# Varying a minibinder against the single-stranded DNA-binding protein of Fructobacillus fructosus

The starting design is an 89-residue minibinder that lays its first strand alongside a strand of the target, single-stranded DNA-binding protein from Fructobacillus fructosus. All structures and binding effects here are computed, and none is measured.

Target sequence: MINRVVLTGRLTKDVEVRYTQSGVAVGSFNLAVQRPFKDANGERESDFINAVIWRKAAENFANFTGKGALVAIEGRLQTRN

Starting binder: MLVVFKSLPPDEREGRREADVYEGFDEETGVKIVVYLPRKPGSLARIRVFRVYPSGEEEVAIEEEIDVDRMSPEEILVRALELGRQVAQ

Predicted complex (target, then binder):
Amino acid sequence: MINRVVLTGRLTKDVEVRYTQSGVAVGSFNLAVQRPFKDANGERESDFINAVIWRKAAENFANFTGKGALVAIEGRLQTRN
Amino acid sequence: MLVVFKSLPPDEREGRREADVYEGFDEETGVKIVVYLPRKPGSLARIRVFRVYPSGEEEVAIEEEIDVDRMSPEEILVRALELGRQVAQ
């Protein structure tokens, strides 16, 4: 089965890092993704995507980025409870 | 999740570099991505995808050059993710 999402965008805020009971790092972030079209006013709207990144990648992501950073991600789409 | 982001320290002097450097590393697959995005028009961006072995040794698996006048920075970063996925297989 195929479930793959590739996005580029800018962080709307700093990445929030938390740790599970077993000590695994979990990074939560929100990505502003510009739509490919301009509206009637010549402006591009954004979609805001919540995402989660795990383990050392989460710590590195949080340490080297901040609000407004341009990033590219590849992950899986999931619904939440 | 494979992520590529600018690897420079937050307080570094960004305006003096000839290229922005983006990096990503997936510790589960051992794939490392480095993208060199020059700021000068007419230059070539470079994508390098490495295999990183348990010993810490790195081997270039794919290298690709891209004319920065033909692809936007965002498109180049997406290409880098695609190549990283290819090597991870």

Binder L2 and V4 form backbone hydrogen bonds with target E74 and A72. Binder M1, V3 and F5 cover a largely hydrophobic patch that includes target F29, I53, F61, F64 and I73. In a binder loop, E27 rests against target K56 and E28 forms a salt bridge with target R55.

The binder's helix lays E74, L77, V78 and L81 across the target's sheet, while its R85 pairs with target E74 and sits near the like charge of target R4. Both chains have an E74. Changes always refer to the binder, and each variant is compared with its parent, the best design so far.

## F5N/E27A

F5N/E27A is computed to be unfavorable. In the parent, F5 lies against target N60, F61, F64 and T65, and E27 touches target K56. The variant cannot be placed reliably, so its contacts are unknown. A small polar amide plausibly suits the aromatic patch poorly, though the shortened loop residue may also matter.

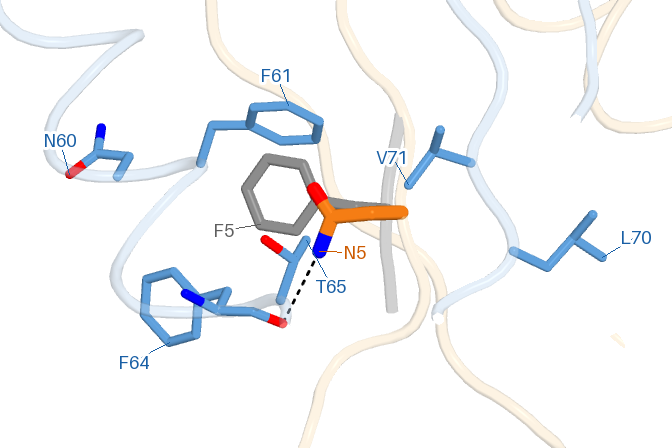
F5N near target N60, F61, F64 and T65, with the old side chain gray, the new one orange and target residues blue. Throughout, dashed lines are the polar contacts of just the one model drawn; the description keeps to bonds found in a majority of the models.

## L2M/E28D

With L2M/E28D, computed binding goes up, and this variant becomes the parent. Strand residue M2 keeps the backbone hydrogen bond to target E74, and the shorter D28 keeps the salt bridge to target R55. Binder E27 now also pairs with R55, and binder E74 gains a hydrogen bond to target T8. These added contacts may explain the gain, but neither change can be credited alone.

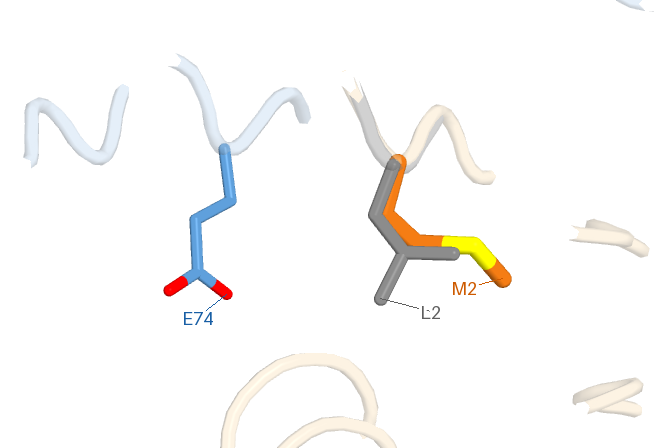
L2M beside target E74.

## M1R/L81K

M1R/L81K is expected to hurt badly. Binder M1 covers target F29, I53 and I73 in the parent, and helix residue L81 meets target A72, I73 and E74. No dependable pose emerges for the variant. Both changes bring positive charge to mostly nonpolar surfaces, where shedding water is probably costly.

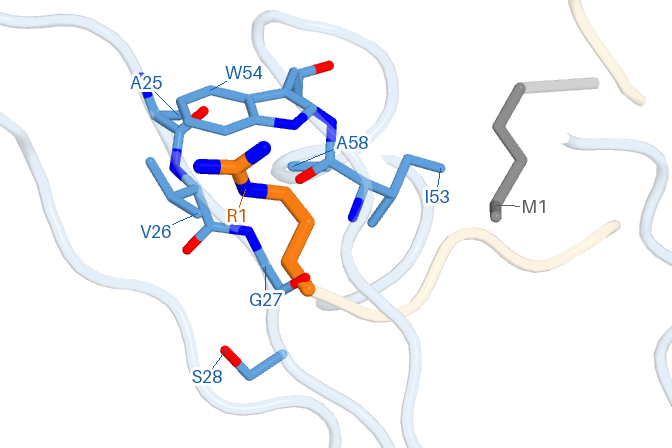
M1R near target I53, W54 and A58, with the variant laid onto the parent's pose.

## F5Y

Computed binding rises sharply with F5Y, which is carried forward. The tyrosine stays against target F61, F64 and T65, while the contact with N60 drops out of this model. It preserves the aromatic ring and adds a hydroxyl that could suit the patch's polar rim. No new hydrogen bond appears, however, so the contacts do not explain the size of the gain.

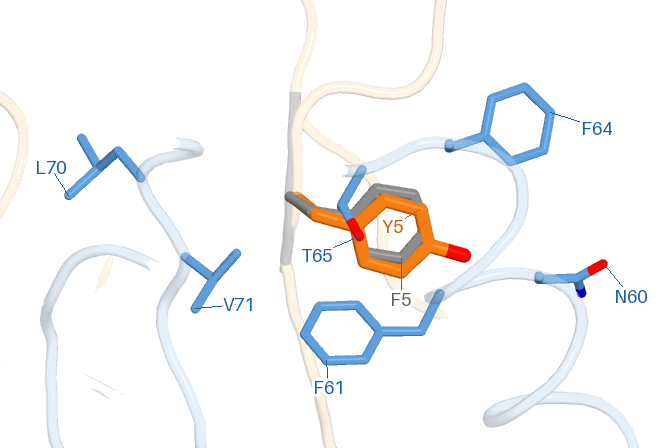
F5Y among target N60, F61, F64 and T65.

## V3A/Y22G

V3A/Y22G is computed to be strongly unfavorable. Binder V3 reaches target I53, F61 and I73, whereas alanine reaches only F61. Glycine removes the second strand's faint contact with target L70 and may loosen the binder's sheet. New contacts form, including a backbone hydrogen bond from binder K6 to target L70, but the helix loses packing on target V6 and R4. An underfilled hydrophobic patch is one likely cost.

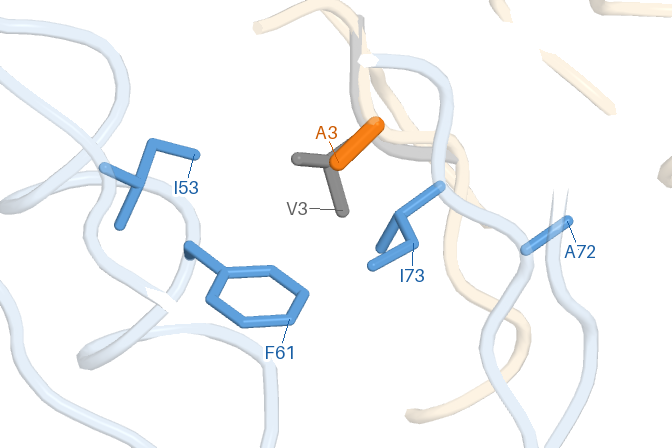
V3A facing target I53, F61 and I73.

## K6A/L81I

Computed binding falls steeply with K6A/L81I. Strand position 6 only grazes target F64 as either residue. I81 retains leucine's contacts with target A72, I73 and E74 and adds V6, while binder M1 loses target F29. These modest shifts do not account for so large a drop. Isoleucine's branching near the backbone may suit the helix less well, or the lysine may matter indirectly.

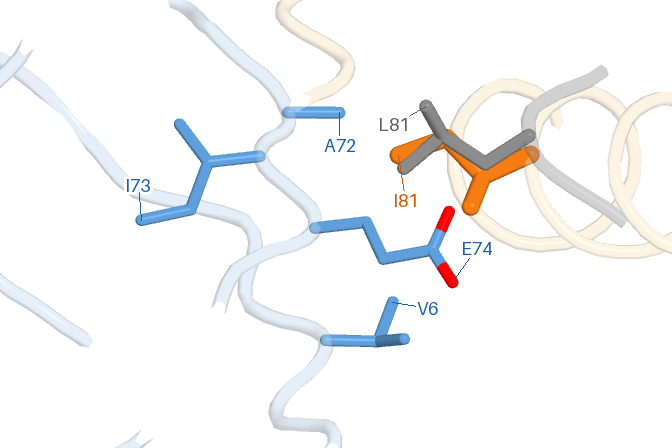
L81I over target V6, A72, I73 and E74.

## E74M

E74M is expected to hurt. On the binder's helix, methionine still lies against target T8 and L70, but glutamate's hydrogen bond to T8 disappears. Since this is the only change, it suggests that a polar partner for the threonine hydroxyl is worth more than extra hydrophobicity here.

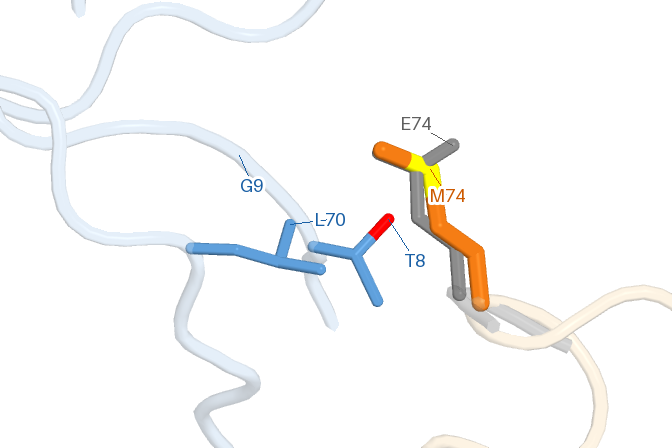
Binder E74M near target T8, G9 and L70.

## D28E/L81V

For D28E/L81V, computed binding goes down. E28 still pairs with target R55, but binder E27 loses its own salt bridge there. The smaller V81 keeps target A72 and E74 but no longer reaches I73, and binder L77 loses A72. New packing by binder V4, Y22 and V78 apparently does not compensate. The loop and the helix could each contribute to the loss.

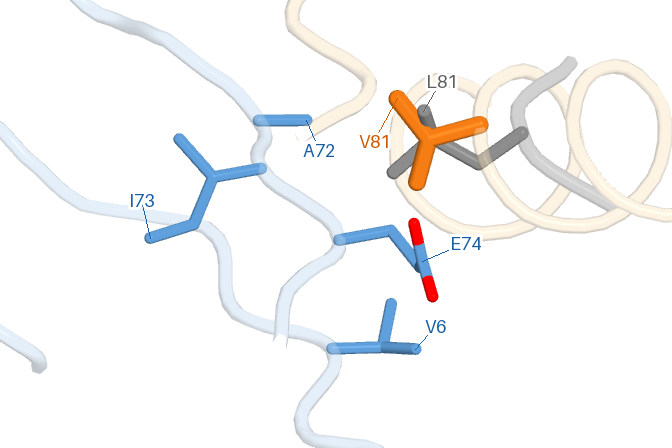
L81V beside target A72, I73 and E74.

## M1H/V4L

The pair M1H/V4L is computed to be unfavorable. Histidine leaves methionine's site on target F29 and I53 and lies against G75 and R76 instead. L4 maintains the backbone hydrogen bond to target A72. The uncovered hydrophobic site is the more visible loss, suggesting that it prefers a flexible nonpolar chain to a polar ring.

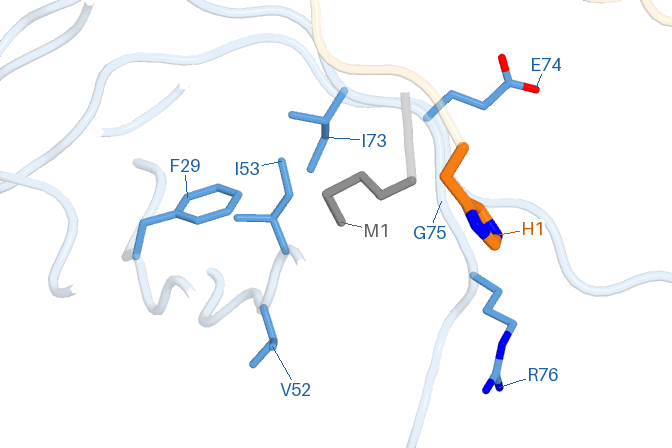
M1H with target F29, I53, G75 and R76.

## V3Y/V78Y

V3Y/V78Y sends computed binding far down. Y3 keeps target F61 and I73 but trades I53 for A57, and helix residue Y78 touches target V6 as valine does. Binder V4 gains packing on target A72, but binder M1, L81 and R85 lose packing on target F29, E74 and R4, respectively. The bulky rings may prevent the strand and helix from seating together.

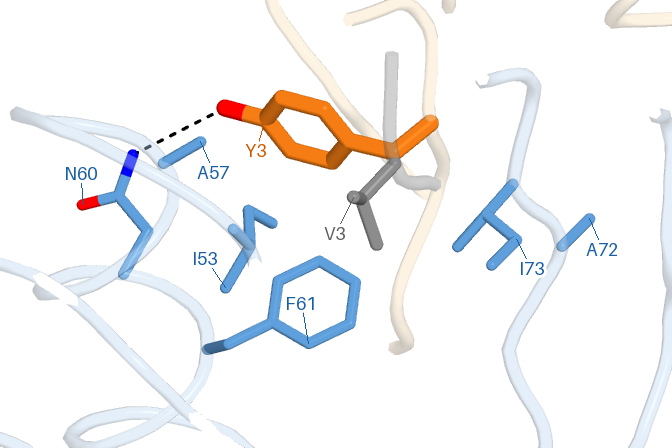
V3Y amid target I53, A57, F61 and I73.

## V4L/V60L

V4L/V60L is expected to help and becomes the new parent. L4 adds packing on target A72 to its backbone hydrogen bond. Position 60, in the binder's fifth strand, makes no lasting target contact before or after. Binder E27 also gains packing on target K56 and a hydrogen bond to its backbone. V4L appears in the earlier M1H/V4L too, so histidine is the likelier liability there, although the gain here could come from either leucine.

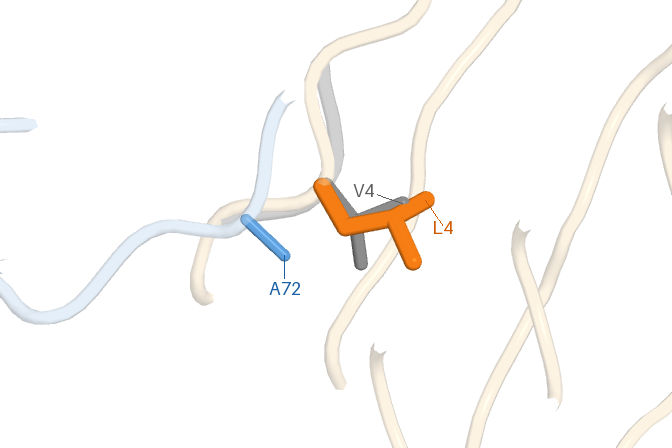
V4L next to target A72.

## Y5F/L77W

Y5F/L77W is computed to be highly unfavorable. In this parent, Y5 contacts target N60, F61, F64 and T65, and helix residue L77 rests on target A72. The variant has no trustworthy pose. Y5F undoes a large predicted gain, and tryptophan may also be too bulky for the space over A72.

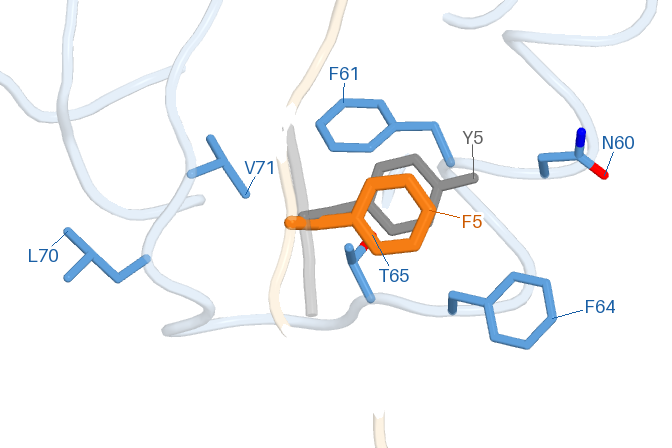
Y5F near target N60, F61, F64 and T65.

## E18L/Q86E

Computed binding is essentially unchanged by E18L/Q86E, and the parent stays. Neither loop position 18 nor helix position 86 holds a contact with the target in either design, which probably explains why their altered charges matter little.

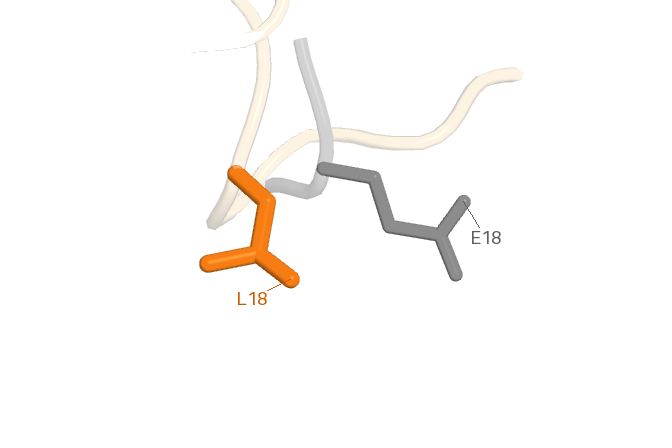
E18L, with no target residue close enough to be drawn.

## R13E

R13E is computed to be about neutral and is not kept. This binder loop position has no persistent target contact as arginine or glutamate, so the charge reversal likely goes unfelt at the interface.

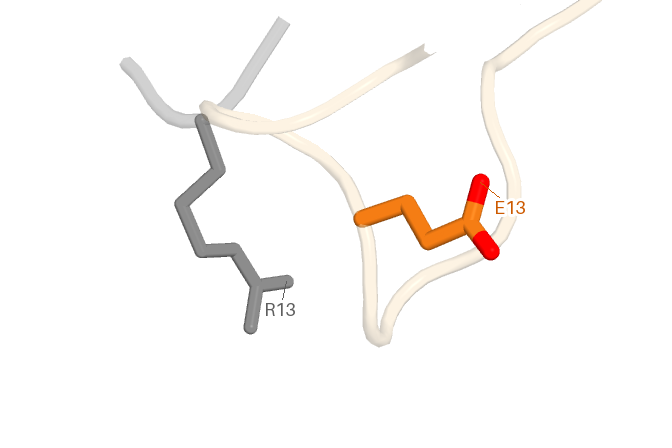
R13E, with the old binder laid onto the new pose and no target residue close enough to be drawn.

## E27Q/E74Y

Computed binding goes down with E27Q/E74Y. Binder E27 pairs with target R55 and hydrogen-bonds to the backbone of K56 and A57, while neutral glutamine only brushes R55 and K56. Binder Y74 keeps the packing on target T8 and L70 but loses the hydrogen bond to T8, as methionine does. Either polar loss could be responsible.

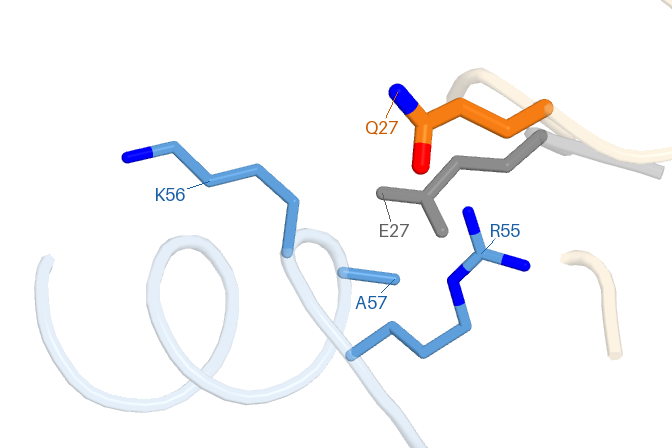
E27Q near target R55, K56 and A57.

## F25Y/E27Q

F25Y/E27Q is expected to make little difference, so the parent is retained. In the binder's second strand, Y25 loses phenylalanine's marginal contact with target A57. Q27 rests against target R55 without the salt bridge or backbone hydrogen bonds. Unless F25Y compensates, the charge at position 27 seems dispensable, pointing to E74Y as the likelier cost in the previous variant.

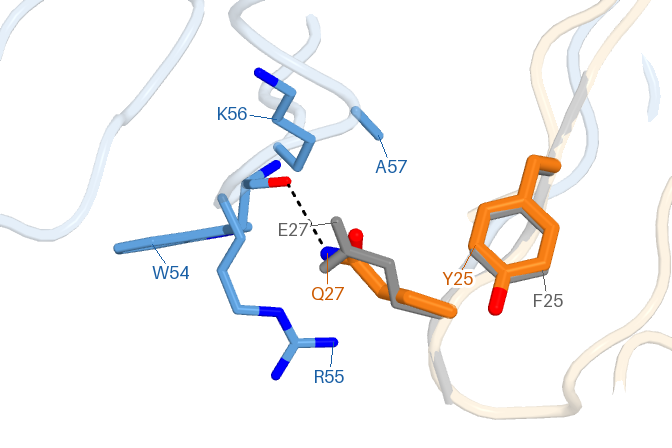
E27Q and F25Y near target W54, R55, K56 and A57.

## Y36R/E82N

Y36R/E82N is computed to be favorable and is kept. Position 36, in the binder's third strand, has no stable target contact as either residue. On the helix, N82 forms a hydrogen bond to target R4 that glutamate does not, while binder R85 stops packing on that arginine. The amide may be better placed for R4, although an indirect effect of Y36R remains possible.

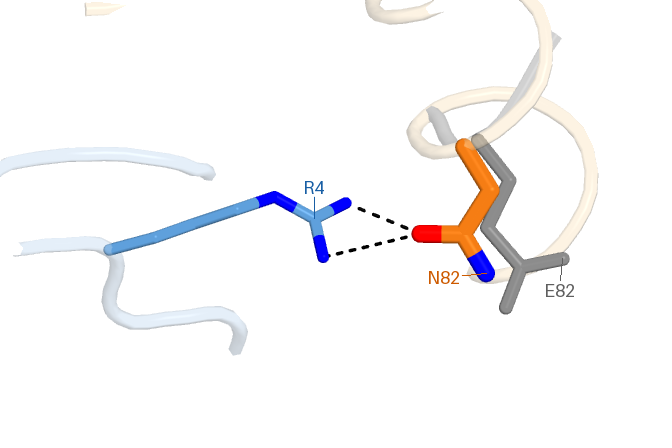
E82N beside target R4.

## The best design and what this target wants

The best design combines L2M, V4L, F5Y, E28D, Y36R, V60L and E82N. Its modelled interface is confident, and its predicted binding is far better than the start's.

Final binder: MMVLYKSLPPDEREGRREADVYEGFDEDTGVKIVVRLPRKPGSLARIRVFRVYPSGEEELAIEEEIDVDRMSPEEILVRALNLGRQVAQ

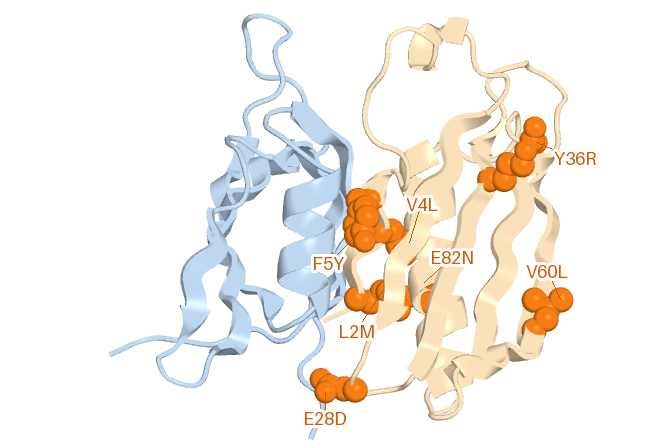
The whole final complex, with the target pale blue, the binder pale orange and side chains that differ from the start as orange spheres.

The predictions favor a binder strand whose backbone pairs with target E74 and A72 through positions 2 and 4. Its side chains should fit the neighboring patch: flexible methionine at 1 for target F29 and I53, compact valine at 3 for I53, F61 and I73, and tyrosine at 5 for F61 and F64. That tyrosine is the clearest single gain.

On the binder's helix, they favor L77, V78 and L81 over target V6, A72 and I73, with glutamate at 74 to hydrogen-bond to target T8. Around the rim, the best design pairs D28 with target R55, N82 with target R4 and R85 with target E74. Binder E27 also meets R55 but appears more replaceable.

The predictions argue against polar or charged residues at binder positions 1 and 5, shrinking position 3, large rings at 3, 77 or 78, replacing L81, and giving up the hydrogen bond to target T8. Most of these warnings come from paired changes, so they are less certain for any one position.